Designing an Antibody Fv Against a DHHA1 Domain-Containing Protein

The target, a DHHA1 domain-containing protein from Candidatus Nanohaloarchaea: MQDEFNEVMDNYENEREIDREKMIIFFELESDFNITSSISTNMSTKTPDWIHLVIQKDEEANISARCQSGRVDLGKLMRKALPEEAVENGAEAGGHAKAAGASMDIEYLDEFKDNFTEIVD

The starting Fv, with heavy (H:) and light (L:) chains numbered sequentially and unprefixed residues belonging to the target: VH: EVQLVESGGGLIQPGGSLRLSCAASGLTISEYAMHWVRQAPGKGLEWVSVLDNGGNTAYADSVKGRFTISRNNSKNTLYLQMNSLRAEDTAIYYCARSFWGTIRSWGQGTLVTVSS VL: DIQMTQSPSSVSASVGDRVTITCRASQGISDDLAWYQQKPGKAPQLLIYAAEFLQSGVPPRFSGSGSGTDFTLTITSLQPEDFASYYCQQSYDESPLTFGGGTKVEIK

Co-folded model of the target and the binder:
Amino acid sequence: MQDEFNEVMDNYENEREIDREKMIIFFELESDFNITSSISTNMSTKTPDWIHLVIQKDEEANISARCQSGRVDLGKLMRKALPEEAVENGAEAGGHAKAAGASMDIEYLDEFKDNFTEIVD
Amino acid sequence: EVQLVESGGGLIQPGGSLRLSCAASGLTISEYAMHWVRQAPGKGLEWVSVLDNGGNTAYADSVKGRFTISRNNSKNTLYLQMNSLRAEDTAIYYCARSFWGTIRSWGQGTLVTVSS
Amino acid sequence: DIQMTQSPSSVSASVGDRVTITCRASQGISDDLAWYQQKPGKAPQLLIYAAEFLQSGVPPRFSGSGSGTDFTLTITSLQPEDFASYYCQQSYDESPLTFGGGTKVEIK
Repeated sequence: MQDEFNEVMDNYENEREIDREKMIIFFELESDFNITSSISTNMSTKTPDWIHLVIQKDEEANISARCQSGRVDLGKLMRKALPEEAVENGAEAGGHAKAAGASMDIEYLDEFKDNFTEIVD
Repeated sequence: EVQLVESGGGLIQPGGSLRLSCAASGLTISEYAMHWVRQAPGKGLEWVSVLDNGGNTAYADSVKGRFTISRNNSKNTLYLQMNSLRAEDTAIYYCARSFWGTIRSWGQGTLVTVSS
Repeated sequence: DIQMTQSPSSVSASVGDRVTITCRASQGISDDLAWYQQKPGKAPQLLIYAAEFLQSGVPPRFSGSGSGTDFTLTITSLQPEDFASYYCQQSYDESPLTFGGGTKVEIK
């Protein structure tokens, strides 16, 4: 687990997706270990005003989000960004202003990302 | 489809021990915070214990030192070891899965009766 | 521990009535409050999470509101299938999770 965490962090700068206007960073990974929360916490410390979404992908997308300054309410954003069809098929979102999470079938991930980006500020 | 199925309840004398099991399907229990919640006959819901996805545990004051929550990841099964049982432990025990503190899935419950 | 005070303990109402159930937390819990419905002899089921969001499949006659310490569950047009007990639960402090004392809704 620590070795996989280190490998992920080595690739972070090259593989992240950035929306500079809205200050959002998406980082997607495919890992069998549950490390998204550790990764999102580590990354968000360095840029506290940015919204960091770390997304673990397999048949489901499991998202960990952090925004340490609290300039947005991540819990509300994550809930609002869920596509209606995803919710009908078991998608979940929860959390607080500075830290939140969501889970959905992988087919809804792109729509979620578009919705999330649109509703940020 | 998520299913949580409790078993191991029954009639036991005060001071006795029981182990409850909760077999899960449709989810991997090690990825979630898993809880035991009980309901005494005719009473409300009372949280008993949690085992979170990081392996941390916590217990209600009324059961600390007597109950132990654990899991077996290869069997995808949650356990509650109950020792030194008392009459006031009589309840239906529910297995529950939460997401950010909200219980999203409940089992059907298993009845524990502690009586002479 | 965060204490949840729920009222009323019971209510009798007719089909079509508006029913209001309240829940008060002993400290601020933001919007970290869920509502559960429990029918006789059955396990509870999630009705509302984060104070206001309906779980999938929950009829729109159910609504939740509030933040901080004071929360409300409203059934705007009571139906026969709504005969059940209702529980609030704070999720702000996850150990322990704490529940309100429950409200039994009886159909006249």

All structures and binding effects here are computed predictions that only experiments could confirm.

Round 1. The replacements were H:R97->F/H:F99->W/L:S56->A. In CDR-H3, H:R97 had formed a salt bridge with E92, and H:F99 had rested on strand residues E92, A93, G94, G101 and A102. L:S56 had grazed V87 and E88. The predictions amounted to a large loss for binding, and the starting design stayed. No reliable pose emerged, perhaps because the charge pair was gone or tryptophan crowded the strands.

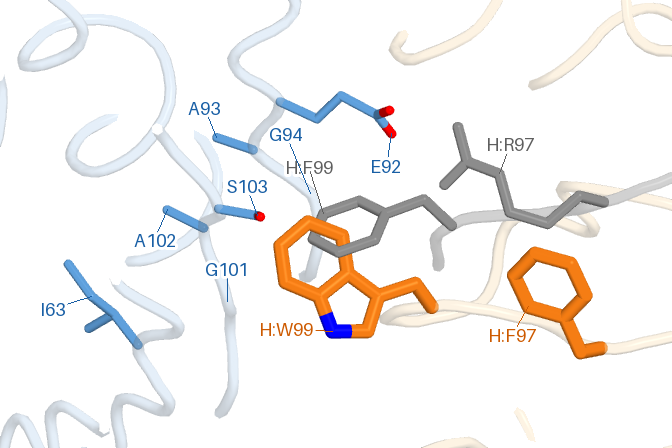
H:F99->W and H:R97->F near E92, A93 and G101, with old side chains gray, new ones orange and target residues blue. Throughout, dashed lines are the polar contacts of just the one model drawn; the text goes by what most predictions agree on, which may be fewer bonds.

Round 2. In H:E31->D/L:F53->Y/L:S91->T, H:E31 had brushed N34, L:F53 had lain against helix residue R79, and L:S91 had lacked a steady contact. Predicted binding increased, and this became the working design. L:Y53 stayed on R79, L:T91 just reached H96, H:D31 made no lasting contact, and H:R104 stopped packing on E92. These small shifts did not clearly explain the gain.

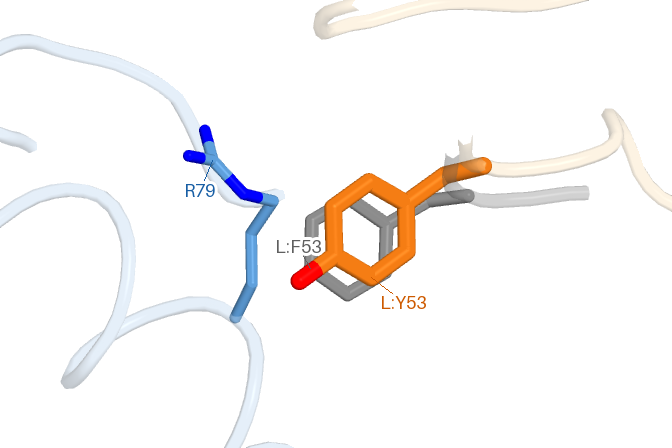
L:F53->Y beside R79.

Round 3. Next came H:W100->D/L:D31->E/L:D32->E. H:W100 of CDR-H3 had covered G94, G95, H96, A99, A100 and G101. In CDR-L1, L:D31 had paired with R79 and L:D32 had hydrogen-bonded to H96. Modelled binding worsened sharply, so the working design stood. The complex could not be placed with confidence. Glycines and alanines leave a flat surface, which probably suits a broad ring better than a small, charged aspartate.

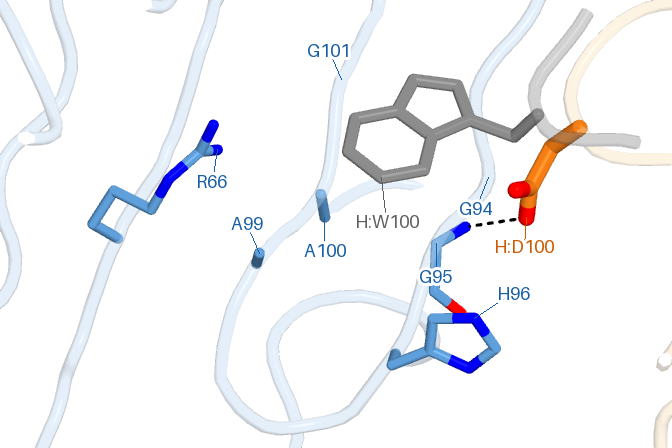
H:W100->D with G94, G95, H96 and A99.

Round 4. In H:S30->T/H:D31->Y/H:R104->F, neither CDR-H1 residue had touched the target steadily, while H:R104 had hydrogen-bonded to the A93 backbone. The combination was predicted to weaken binding and was dropped. H:Y31 reached Q56, D58 and N62, H:F104 rested on E92, and H:Y32 and H:F99 engaged S103. However, the A93 bond disappeared, along with the contacts of H:F99 with G94, H:W100 with H96 and L:D31 with R79. The new contacts apparently could not repay these losses.

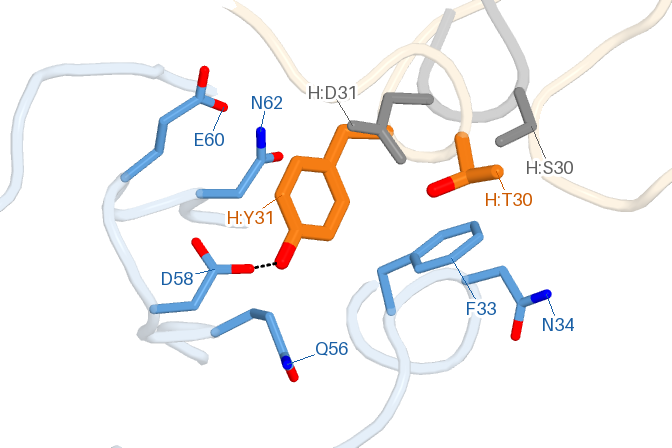
H:D31->Y and H:S30->T near Q56, D58 and N62.

Round 5. Before H:Y32->E/L:D31->E, H:Y32 had skimmed E92 and L:D31 had formed a salt bridge with R79. The computed interaction was essentially unaffected, and the working design was kept. H:E32 had no steady partner. The longer L:E31 paired with K76 instead but lay near the like-charged D73, plausibly an even trade.

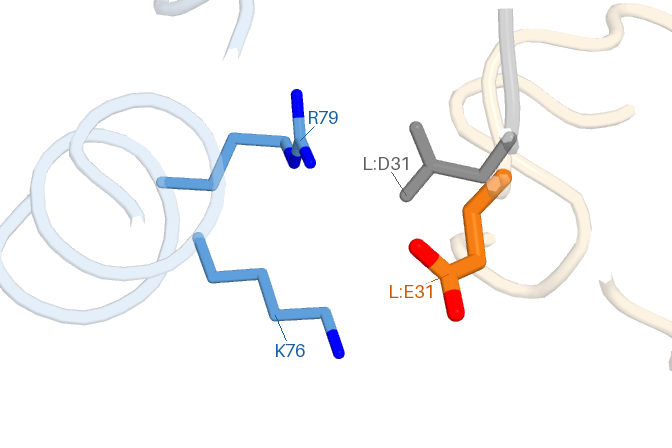
L:D31->E with K76 and R79.

Round 6. H:W100->E/L:D32->V altered the ring over the glycine-rich patch and the aspartate bonded to H96. Predicted affinity fell far below that of the working design, which was retained. No dependable pose was found. As in round 3, an acid had displaced the tryptophan, and valine's side chain could not hydrogen-bond to H96. Either might have been responsible.

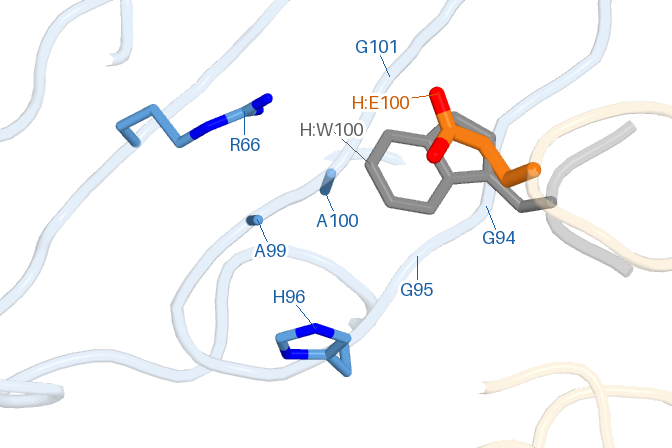
H:W100->E with G94, G95, H96 and A99.

Round 7. H:R97->K/L:Y49->I/L:Y53->F changed the partner of E92 and two tyrosines lying against R79, one in the framework and one in CDR-L2. The model indicated a major loss for binding, and none was adopted. The pose became uncertain. Since L:F53 had supported a pose in the starting design, suspicion fell on lysine's shorter reach or the missing ring at L:49.

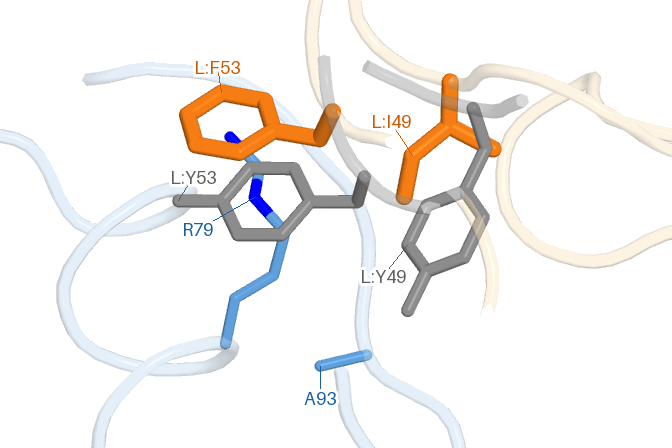
L:Y53->F and L:Y49->I near R79 and A93.

Round 8. In H:F99->M/L:Y92->K, H:F99 had spanned the strands around A93 and G101, and L:Y92 of CDR-L3 had lightly touched H96. Expected binding decreased steeply, leaving the working design in place. No convincing complex formed. Flexible methionine may have covered the strands less well than a rigid ring, though the added lysine could also have interfered.

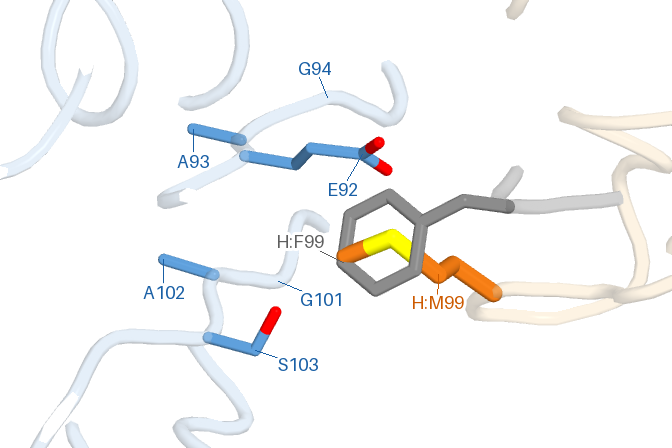
H:F99->M with E92, A93, G101 and A102.

Round 9. Before H:N53->E/H:W100->F, H:N53 of CDR-H2 had grazed N34, and H:W100 had covered the stretch from G94 to G101. Predicted binding worsened greatly, and the pair was discarded. H:E53 still grazed N34. H:F100 held G94, G95, A100 and G101 but missed H96 and A99, suggesting that a single ring was too small for this patch.

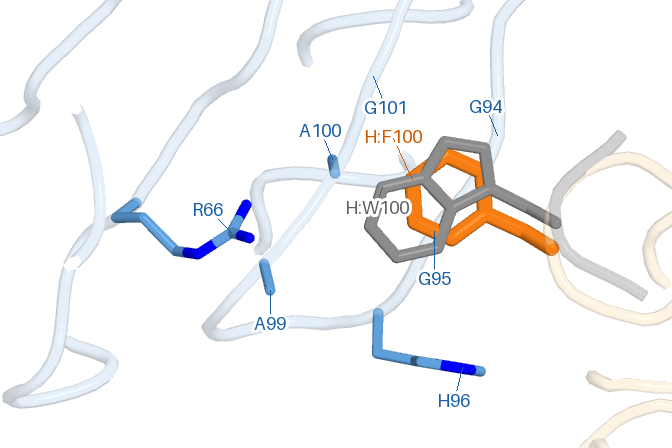
H:W100->F with G94, H96, A99 and G101.

Round 10. In H:D31->M/H:R104->E/L:Y92->P, H:D31 had lacked a steady partner, H:R104 had bonded to the A93 backbone, and L:Y92 had brushed H96. The set weakened modelled binding severely and was not kept. No pose could be assigned confidently. Glutamate could not donate arginine's hydrogen bond and might have repelled E92, while proline might have distorted CDR-L3.

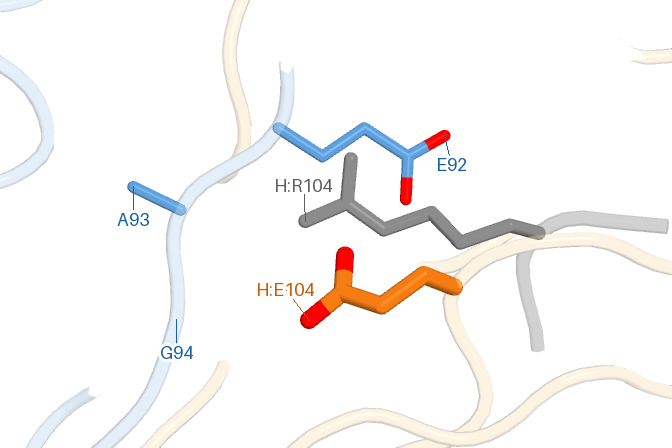
H:R104->E with E92, A93 and G94.

Round 11. H:F99->Y/L:Y53->H exchanged the rings resting on the strands and on R79, respectively. The predicted interaction was about the same, so the working design remained. H:Y99 kept most of its packing, lost G94 and added a hydrogen bond to the A102 backbone, while L:H53 left R79. Either both changes were tolerated or their effects cancelled.

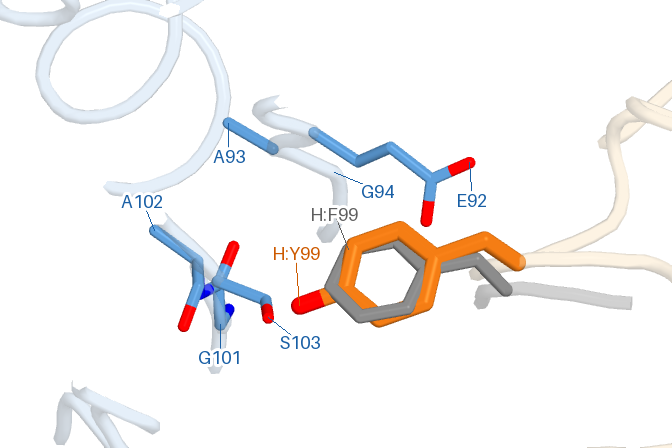
H:F99->Y with E92, A93, G94 and A102.

Round 12. In L:Y53->S/L:S56->L, both in CDR-L2, L:Y53 had leaned on R79 and L:S56 had made no steady contact. Computed affinity improved, giving a new working design. L:S53 only grazed R79, but L:L56 packed against helix residue E88. Leucine's larger nonpolar surface may have outweighed the lost ring, although the two were not tested separately.

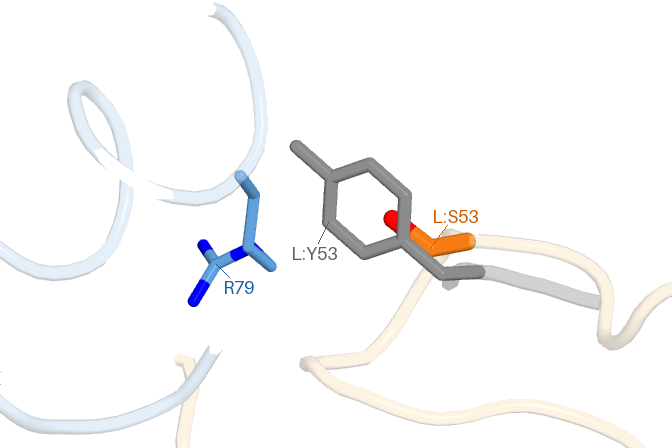
L:Y53->S beside R79.

Round 13. Before H:R104->T/L:Y49->L/L:Y92->V, H:R104 had bonded to the A93 backbone, L:Y49 had rested on R79, and L:Y92 had skimmed H96. The result was a heavy predicted loss for binding, and the round 12 design stood. H:T104, L:L49 and L:V92 made only glancing contact with E92, A93 and H96, respectively. Losing the backbone bond and the packing on R79 together probably loosened the interface.

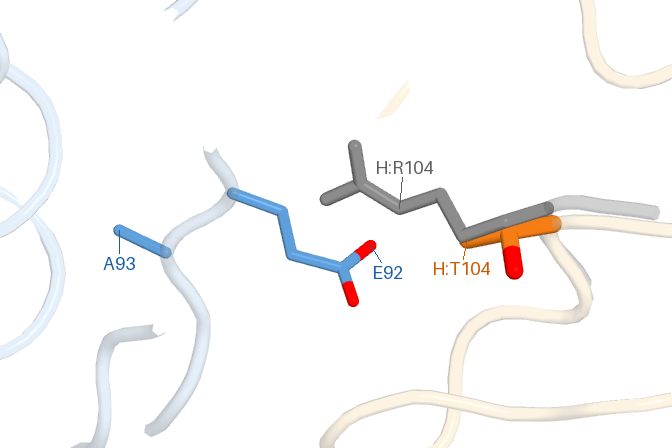
H:R104->T with E92 and A93.

Round 14. In L:Y49->D/L:S53->Y/L:S95->T, L:Y49 had packed against R79, L:S53 had just reached it, and L:S95 had had no steady partner. Predicted binding increased, and all three joined the working design. L:D49 formed a salt bridge with R79, L:Y53 lay against that arginine again, L:L56 gained V87, and L:T95 remained unengaged. Giving R79 both a countercharge and a ring seemingly outweighed the costs: L:D31 lost its own bridge to R79 and neared D73, and H:R104 approached the like-charged R79.

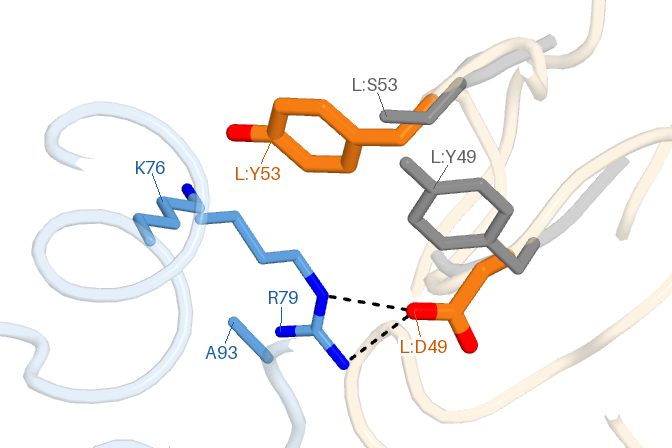
L:Y49->D and L:S53->Y near K76, R79 and A93.

Round 15. In H:N53->E/H:G54->D/L:S30->D, only H:N53 had touched the target, lightly at N34. Modelled binding held steady, and the working design was unchanged. None of the new acids found a lasting partner, which probably explained their small effect, though H:R104 lost packing on E92 and L:L56 lost V87. The tolerance of H:E53 here pointed to H:W100->F as the likelier cause of the loss in round 9.

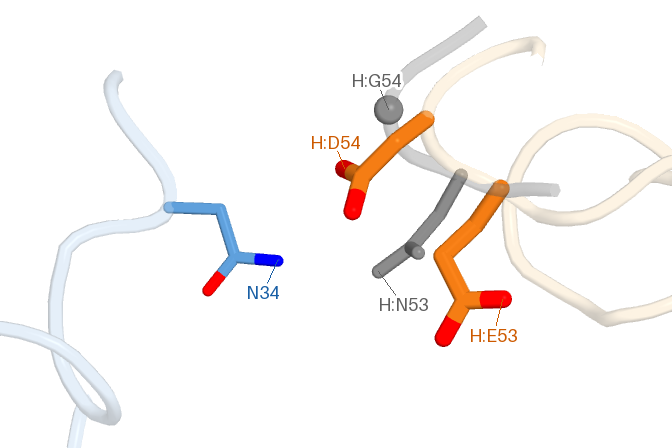
H:N53->E and H:G54->D near N34.

The best design was that of round 14, carrying H:E31->D/L:Y49->D/L:F53->Y/L:S56->L/L:S91->T/L:S95->T. It had a confidently modelled interface and was predicted to bind far better than the starting Fv.

Its sequence: VH: EVQLVESGGGLIQPGGSLRLSCAASGLTISDYAMHWVRQAPGKGLEWVSVLDNGGNTAYADSVKGRFTISRNNSKNTLYLQMNSLRAEDTAIYYCARSFWGTIRSWGQGTLVTVSS VL: DIQMTQSPSSVSASVGDRVTITCRASQGISDDLAWYQQKPGKAPQLLIDAAEYLQLGVPPRFSGSGSGTDFTLTITSLQPEDFASYYCQQTYDETPLTFGGGTKVEIK

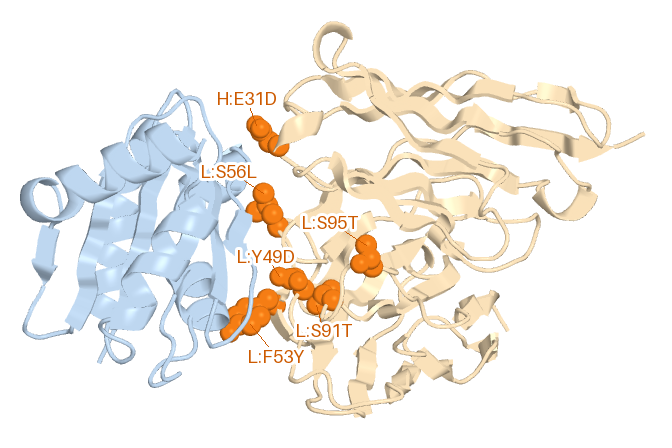
The final complex, with the target pale blue, the binder pale orange and side chains that differ from the start as orange spheres.

For this target, the predictions favored broad aromatic rings over the small residues of the strands and their loop: tryptophan at H:100, and phenylalanine or tyrosine at H:99. Around these, they favored arginine at H:97 for E92, arginine at H:104 for the A93 backbone, and aspartate at L:32 for H96. On the helices, they favored aspartate at L:49 for R79, with a helpful but dispensable tyrosine at L:53, and leucine at L:56 against V87 and E88.

The predictions disfavored variants that put an acid or a smaller ring at H:100, removed either arginine, or placed an aliphatic residue at L:49, while extra peripheral acids brought no gain. Because every round combined replacements, these preferences remained inferences.